# Designing a minibinder against a Katanobacteria phosphoribosyltransferase

Our target was a phosphoribosyltransferase from Katanobacteria: MNGEDERRIFENRSAAGKELAGELYKKQYNDPYILALPRGGVPVASEIASVLKSPINVIISRKIGAPGNPEFAVGAIAEGDVLILNKEAIQLHGFPEDKINEIAAKEIQEMERRISMYRNNESLPSLRNRTVVLVDDGVATGITALAAIKSIRNFGADKIIFAAPVCSYESSELLKEHVDDLIYLIKPMYMLAIGQYYQSFEQVTDEVVVELL

Our starting binder had 75 residues: GEEEPIRDIQRWFPGLSEEEARQVFEIDMKVKRGESMEKLEEILEKMPPEQLKAVEHFLGPYVARIAERILRRRR

Folding the sequences together gives this model.
């Protein structure tokens, strides 16, 4: 890895997805199943699914933000009753348990809304004996990816590949212990916000997600 | 390491000194370590416009929105 890769700026998610798809194609994964983390992961995953000629779906994972700081994750939820809590951080900061439960409940409601809208309330199928390629537009801390990985394992996946155009050094070190392969184009030592790696980084709408599925 | 994001901030905002860019980076560290948005807003209220533009450009959505609102109010 060299420092020039850390300074790349992709035109948009689709352009990054096309390049990432080329790298995944070279790996020759057998019968892959593409799962996107919505909403930002979907345009990236769409390009991958097209190049690999593979099925695409979403897996919903939501961050549980701290009371008073929604950007600081104290946990994550994912489909299949997955709940991860950073109990050490909760204890250290003294975050009230009832406030965390309230925030988690709101994230569960949003997860249910997305399952309804993107999949007509159908659960993910069994992923037994499948190679799953989990896709996001970038990974800063990795907690939503971890929740999604746990969910995918619970659905029976044989192999899990995680792919994102940009993956922070810290998150890559965390995630590589939980997946069979970790594919990225940029691995910055410190990541401010994922959007800094994209010239165009507009919010992906529900309509775009449905269209690309 | 930590010098790379400070240099990135200065490249995009060349009018910021290294110390001013470092202050923007330190806001990001406070956010990621769980500092309250109320306290972060107090800090942002004291920042000059060019630093607030860097916060809006580089940092997460909640602090970016606070910076944008302060900038809009000062116009």
């Amino acid at each position: 890895m060299n420092g020039e890769d850390e300074r790349r700026i992709f035109e948009n998610r689709s352009a990054a997805g096309k390049e990432l798809a080329g790298e995944l194609y070279k790996k020759q994964y057998n019968d892959p199943y593409i799962l996107a983390l919505p909403r930002g992961g979907v345009p990236v995953a769409s390009e991958i699914a097209s190049v690999l000629k593979s099925p695409i779906n979403v897996i919903i994972s939501r961050k549980i933000g701290a009371p008073g700081n929604p950007e600081f994750a104290v946990g994550a939820i994912a489909e299949g009753d997955v709940l991860i809590l950073n109990k050490e951080a909760i204890q250290l900061h003294g975050f009230p348990e009832d406030k965390i439960n309230e925030i988690a409940a709101k994230e569960i409601q949003e997860m249910e809304r997305r399952i309804s809208m993107y999949r007509n309330n159908e659960s993910l199928p069994s992923l037994r004996n499948r190679t799953v390629v989990l896709v996001d537009d970038g990974v800063a801390t990795g907690i939503t990816a971890l929740a999604a990985i746990k969910s995918i394992r619970n659905f029976g996946a044989d192999k899990i590949i995680f792919a994102a155009p940009v993956c922070s050094y810290e998150s890559s070190e965390l995630l590589k212990e939980h997946v069979d392969d970790l594919i990225y184009l940029i691995k910055p030592m410190y990541m401010l916000a994922i959007g800094q790696y994209y010239q165009s980084f507009e919010q992906v709408t529900d309509e775009v997600v449905v269209e690309l599925l | 390491g930590e010098e790379e994001p400070i240099r990135d901030i200065q490249r995009w905002f060349p009018g910021l000194s290294e110390e001013e860019a470092r202050q923007v980076f330190e806001i990001d560290m406070k956010v990621k370590r769980g500092e309250s948005m109320e306290k972060l807003e107090e800090i942002l209220e004291k920042m000059p416009p060019e630093q607030l533009k860097a916060v809006e450009h580089f940092l997460g959505p909640y602090v970016a929105r606070i910076a944008e609102r302060i900038l809009r109010r000062r116009r």

The site centred on two target loops. At one, target Y190 and L192 met binder P5, I9, F25, D28 and F58, while binder K32 hydrogen-bonded to the backbone. The other, target G68 to E71, met binder V31, E35, M37, Y62 and V63, largely through backbone hydrogen bonds. Target R7, I9, H93 and Q196 also took part.

Nothing here was measured: every structure was modelled, and every effect on binding was a computed judgement of the interface. Each round changed the working design, our best binder so far.

Round 1. Between the working design and a variant with G1→F, E4→A and R33→L, the better predicted binder was the working design. Alanine in the first helix gave up E4's salt bridge with target R7, a plausible cost. F1 remained peripheral, and L33 kept the backbone hydrogen bond to target H93.

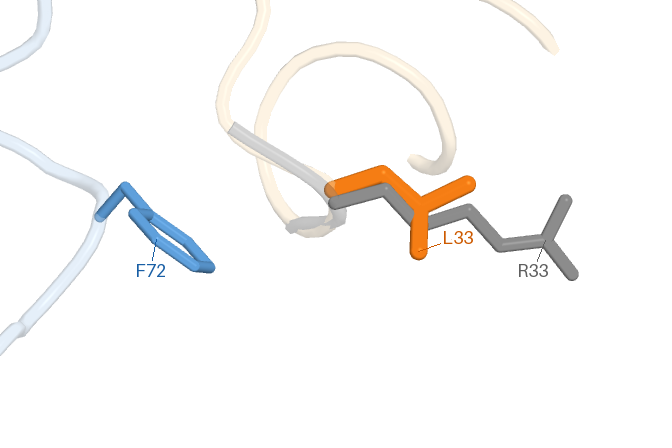
R33→L near target F72, with the old side chain gray, the new one orange and target residues blue. These views use one predicted model apiece and draw its polar contacts as dashes; some don't hold up in repeat predictions, and the text doesn't count them.

Round 2. The predicted outcome of P5→L, D28→L and F58→Y was a large loss of binding. L5 packed much as proline had, but leucine could not make D28's hydrogen bond to target Y190. Y58 still touched target Q196, yet lost the packing on target L192 and the backbone bond to target A193. Either position could have been responsible.

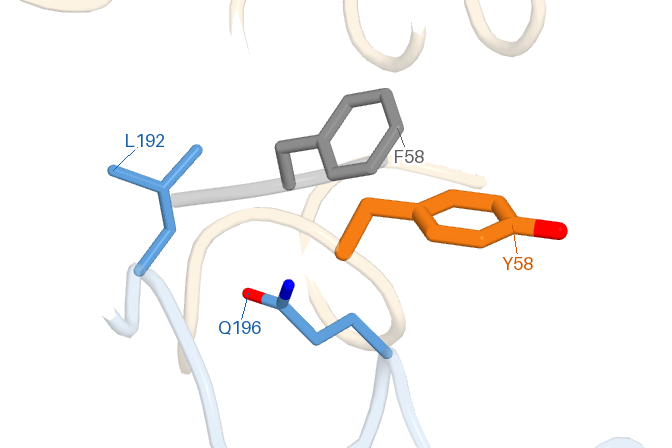
F58→Y with target L192 and Q196.

Round 3. With M29→F and P61→R, the binder was expected to bind far worse. It could not be placed reliably on the target. The original residues had only grazed target Y190 and E71 respectively, so their contacts did not explain the result.

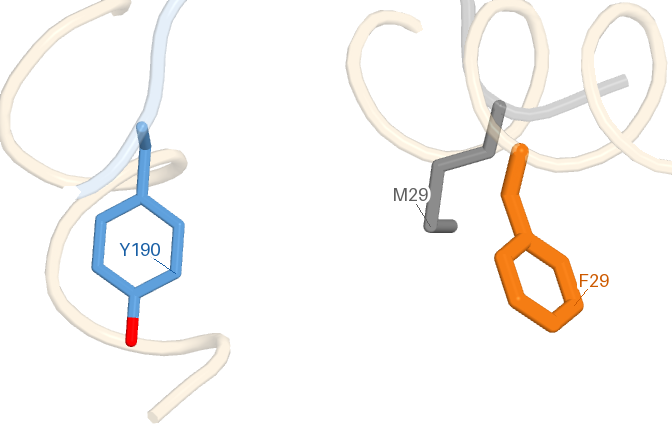
M29→F with target Y190.

Round 4. Set against a variant carrying E4→W and L59→I, the working design was predicted to bind better. Tryptophan traded the salt bridge for packing on target R7, and I59 made no lasting contact. Binder D8 gained a hydrogen bond to target Q196 and binder P61 packed on target E71, but bonds from binder K32 to target L192 and binder V63 to target E71 disappeared.

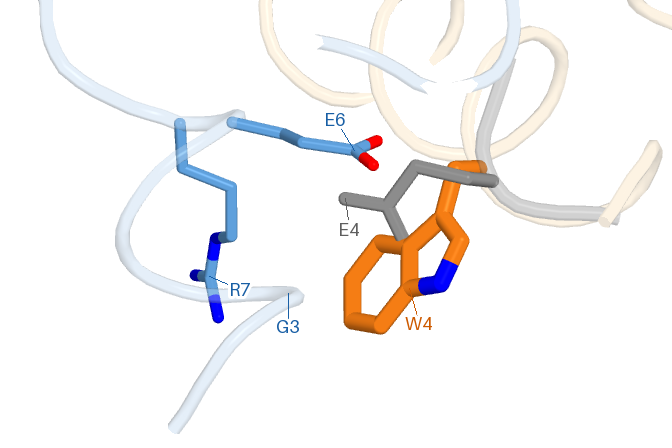
E4→W with target G3, E6 and R7.

Round 5. F25→Y and V31→I brought no real change in predicted binding. Tyrosine in the second helix gave up F25's packing on target Y190 and only brushed target L192. Isoleucine, one carbon larger than valine, kept the backbone bond to target N69 and the packing on target E71. The working design stayed.

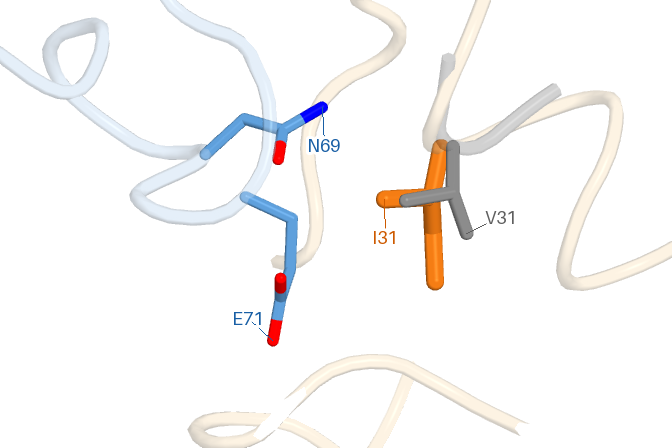
V31→I with target N69 and E71.

Round 6. After P5→F, R33→D and G34→T, modelled binding ended up much weaker. No dependable binding position emerged. P5 had rested on target Y190 and L192, and G34 lay near target N69, F72 and H93, so larger side chains may have crowded either spot. The charge reversal at 33 was another possible cause.

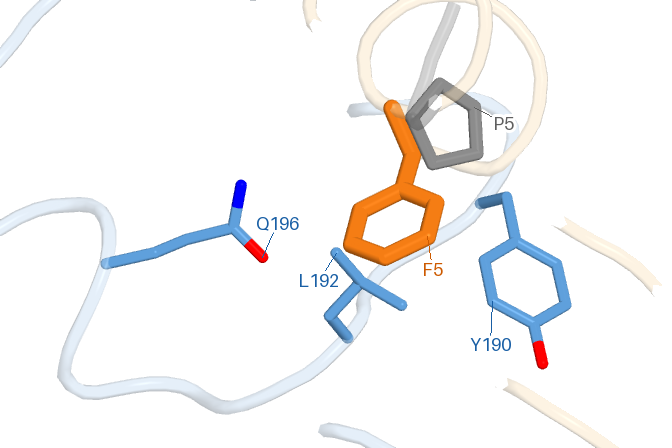
P5→F, laid onto the earlier design's pose, with target Y190, L192 and Q196.

Round 7. Of the working design and the K32→V, E35→S variant, the predictions strongly favored the former. The variant's placement was uncertain. Valine lacked the long, amine-tipped side chain with which K32 had reached the backbone of target M191 and L192. E35 had bonded to target N69 through its own backbone, which made the lysine the likelier loss.

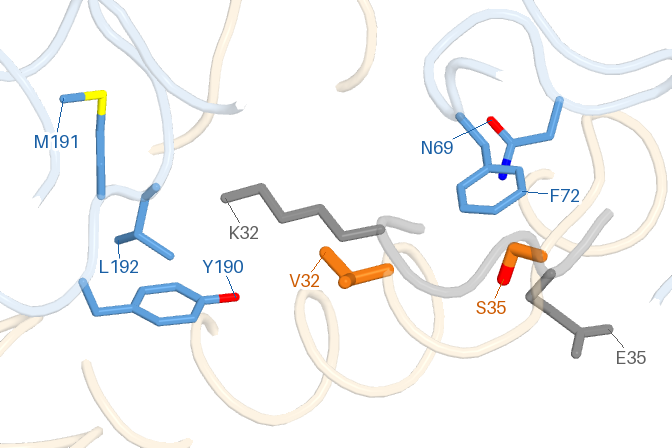
K32→V and E35→S, laid onto the earlier design's pose, with target N69, F72, Y190, M191 and L192.

Round 8. The computed result of D28→M and F58→I was a steep drop in binding. No convincing complex formed. As in round 2, the changes removed the carboxylate that bonded to target Y190 and altered the ring that lay on target L192 and Q196. Having changed together both times, the two positions could not be judged separately.

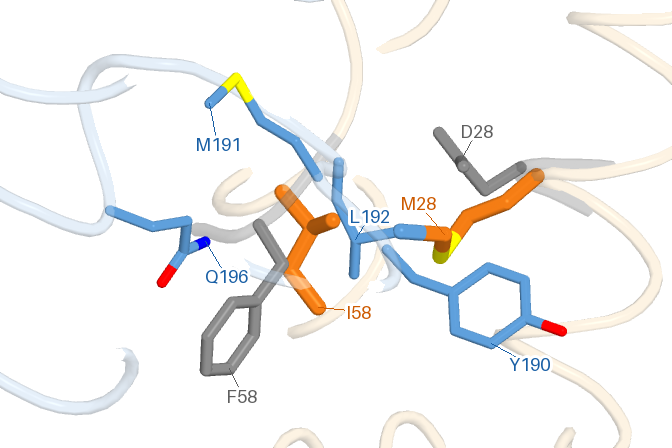
D28→M and F58→I with target Y190, M191, L192 and Q196.

Round 9. As for E4→K and M37→W, the binder was predicted to bind much less well. Its position on the target was unresolved. Lysine put a positive charge where glutamate had paired with target R7. Tryptophan may also have been too bulky where M37, in the third helix, fitted against target G68 to E71.

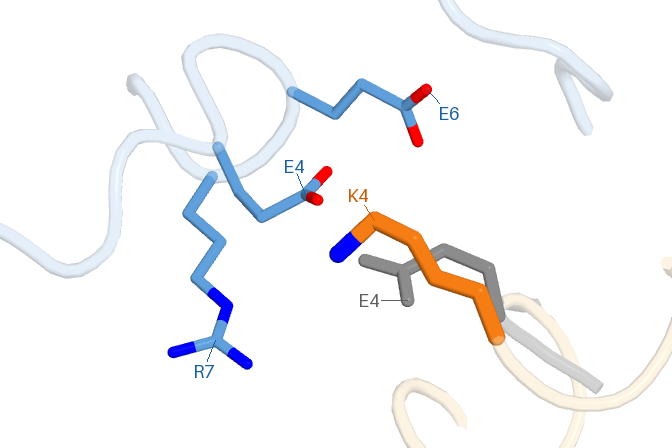
Binder E4→K with target E4, E6 and R7.

Round 10. Comparing the R7→A, R33→K variant with the working design, the working design was by far the better predicted binder. The variant found no trustworthy fit. Contacts offered little explanation: alanine removed a likely repulsion between binder R7 and target R7, while lysine preserved both the charge and the backbone atoms that had bonded to target H93.

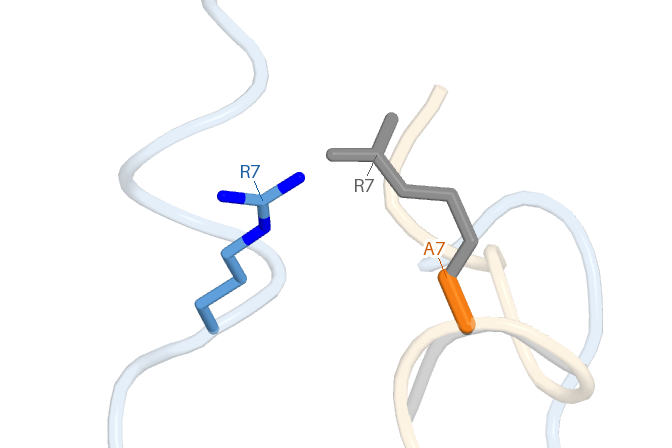
Binder R7→A, laid onto the earlier design's pose, with target R7.

Round 11. G60→N and Y62→L led to a large predicted loss of binding. The modelled arrangement was unreliable. Y62, in the fifth helix, had packed on target P70 and E71 and bonded to the latter through its backbone. Leucine may have covered that surface poorly, or the preceding binder loop may have needed glycine's flexibility.

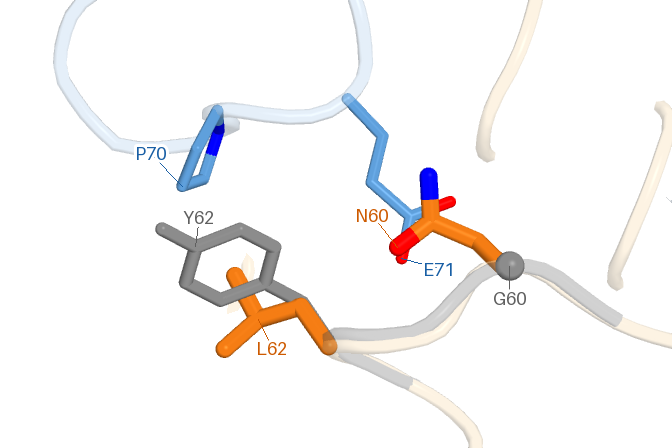
G60→N and Y62→L, laid onto the earlier design's pose, with target P70 and E71.

Round 12. Given R11→D, R33→N and G34→V, the binder came out far weaker in the prediction. It could not be docked with confidence, although an acid at 11 might have suited the nearby target R7. As in round 6, a branched residue had replaced G34, perhaps straining the binder's loop or crowding the target.

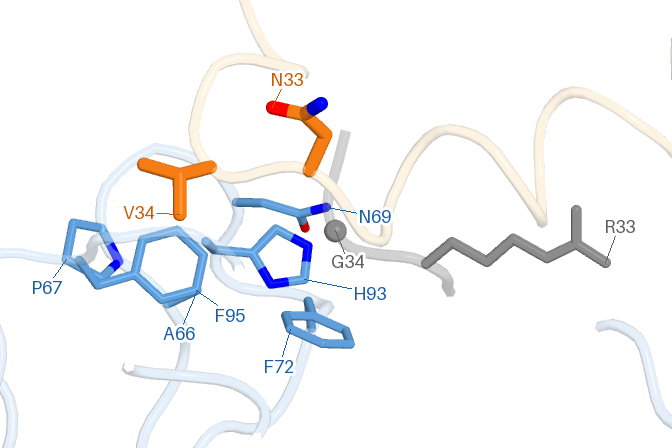
R33→N and G34→V, laid onto the earlier design's pose, with target A66, P67, N69, F72, H93 and F95.

Round 13. Between the R33→L, P61→D variant and the working design, modelled binding favored the working design. L33 retained its backbone bond to target H93, D61 added one to target E71, and binder M37 gained packing on target G68. However, binder E4 lost its salt bridge and binder F58 its backbone bond to target A193, which may have outweighed the gains.

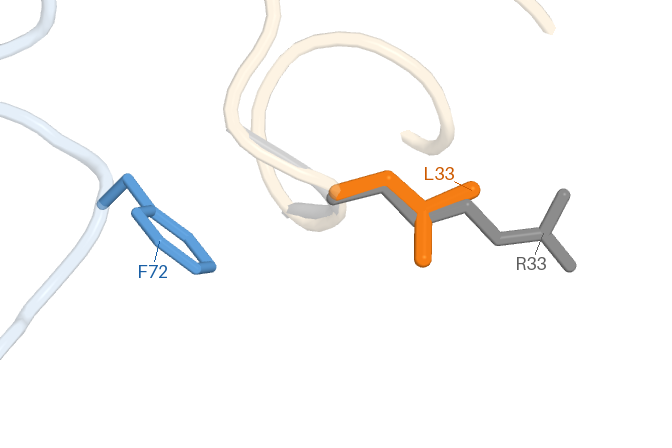
R33→L with target F72.

Round 14. The predicted outcome of S36→P and M37→L was a gain in binding. Proline only skimmed target G68 and N69. Leucine kept methionine's backbone bond to target G68 and its packing on target N69 and P70, but left target E71. The contacts showed no obvious gain, though proline may have stiffened the loop entering the third helix. Both changes joined the working design.

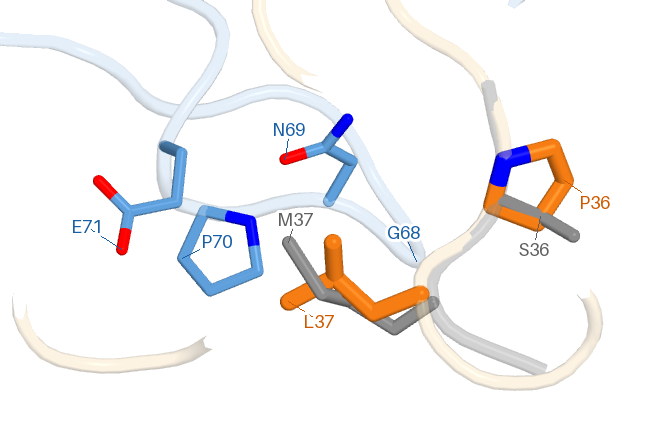
S36→P and M37→L with target G68, N69, P70 and E71.

Round 15. With W12→F, P36→S and L59→D, expected binding became far worse. F12 now packed on target Q196 and Y197, and D59 lay against target A193 and I194, bonding to the latter's backbone. Binder I9 moved to target Y190 and binder F13 reached target L192, but binder P5, I9 and K32 all lost hold of that leucine. This rearrangement may have been costly, as may removing the proline.

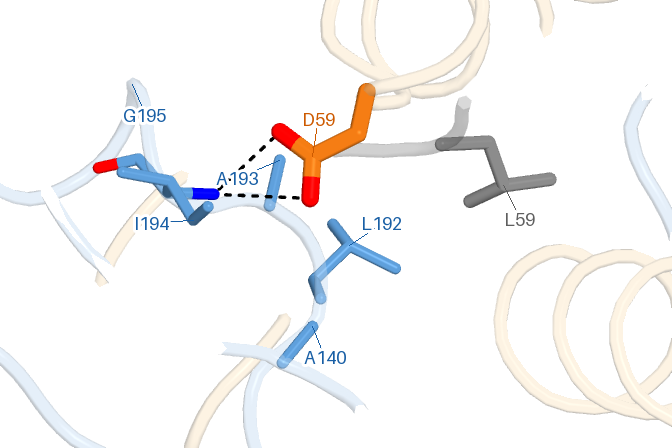
L59→D, with the old binder laid onto the new pose, beside target A140, L192, A193, I194 and G195.

Round 16. Of the working design and a variant with F25→L, H57→F and L59→E, the better predicted binder was the variant. L25 still packed on target Y190, and E59 only grazed target E71. F57, in the fourth helix, packed on target Q196 where histidine had made no stable contact, and binder R11 gained packing on target I9 and a bond to target R7's backbone. These additions plausibly outweighed lost contacts with target M191, L192 and A193. All three changes were carried forward.

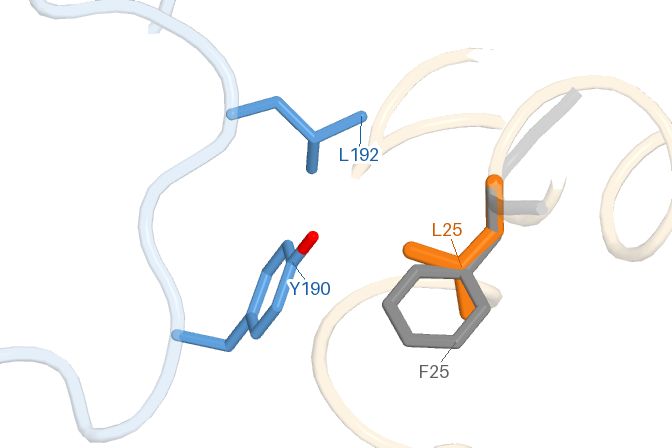
F25→L with target Y190 and L192.

Round 17. D8→Y, K32→I and P61→D produced a sharp fall in predicted binding. The variant had no well-defined placement. In the working design, D8 hydrogen-bonded to target Q196 and K32 to the backbone of target L192. Isoleucine, like valine earlier, could offer no such side-chain bond, although the other changes may have contributed.

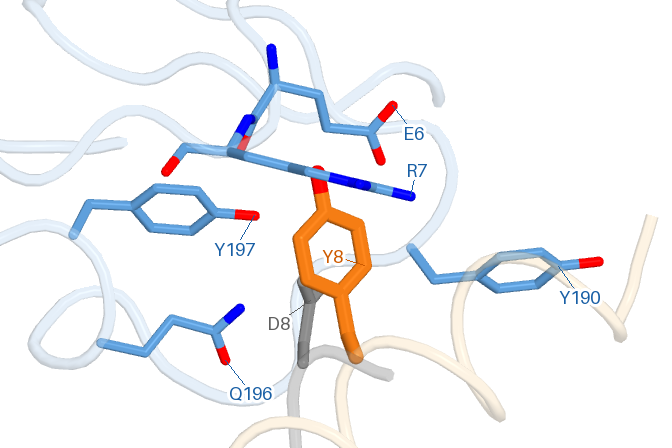
D8→Y with target E6, R7, Y190, Q196 and Y197.

The best design overall came from round 16 and carried F25→L, S36→P, M37→L, H57→F and L59→E. Its interface was modelled with confidence, and it was predicted to bind far better than the start.

Its sequence was: GEEEPIRDIQRWFPGLSEEEARQVLEIDMKVKRGEPLEKLEEILEKMPPEQLKAVEFFEGPYVARIAERILRRRR

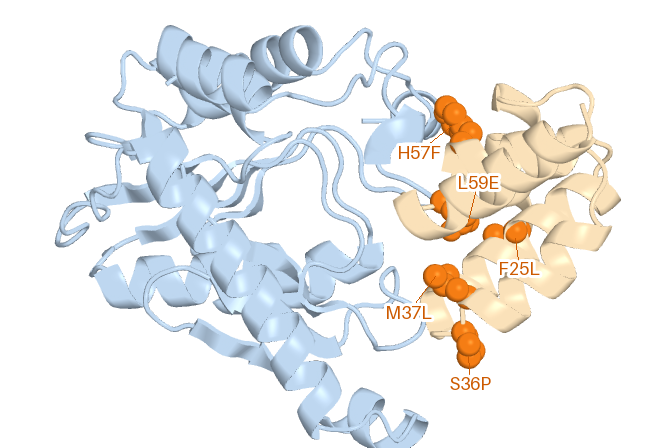
The whole final complex, with the target pale blue, the binder pale orange and side chains that differ from the start as orange spheres.

So what did this target want? No change was tested alone, so the lessons were inferences. Around target Y190 and L192, the predictions favored nonpolar packing from binder P5, I9, L25 and F58, together with hydrogen bonds from an aspartate at 28 and a lysine at 32. At target Q196, they favored aromatic residues at binder 12, 57 and 58, with D8 as a polar partner.

Along target G68 to E71, they favored backbone hydrogen bonds from binder 31, 35, 37, 60, 62 and 63, supported by proline at 36, a medium-sized hydrophobic residue at 37 and tyrosine at 62. They also favored keeping binder E4, R33, G34 and P61, since every variant altering one fared worse. The things to avoid, by these predictions, were nonpolar replacements at 28 or 32, bulk at 34 or 37, and new contacts gained at the price of the wider grip on target L192.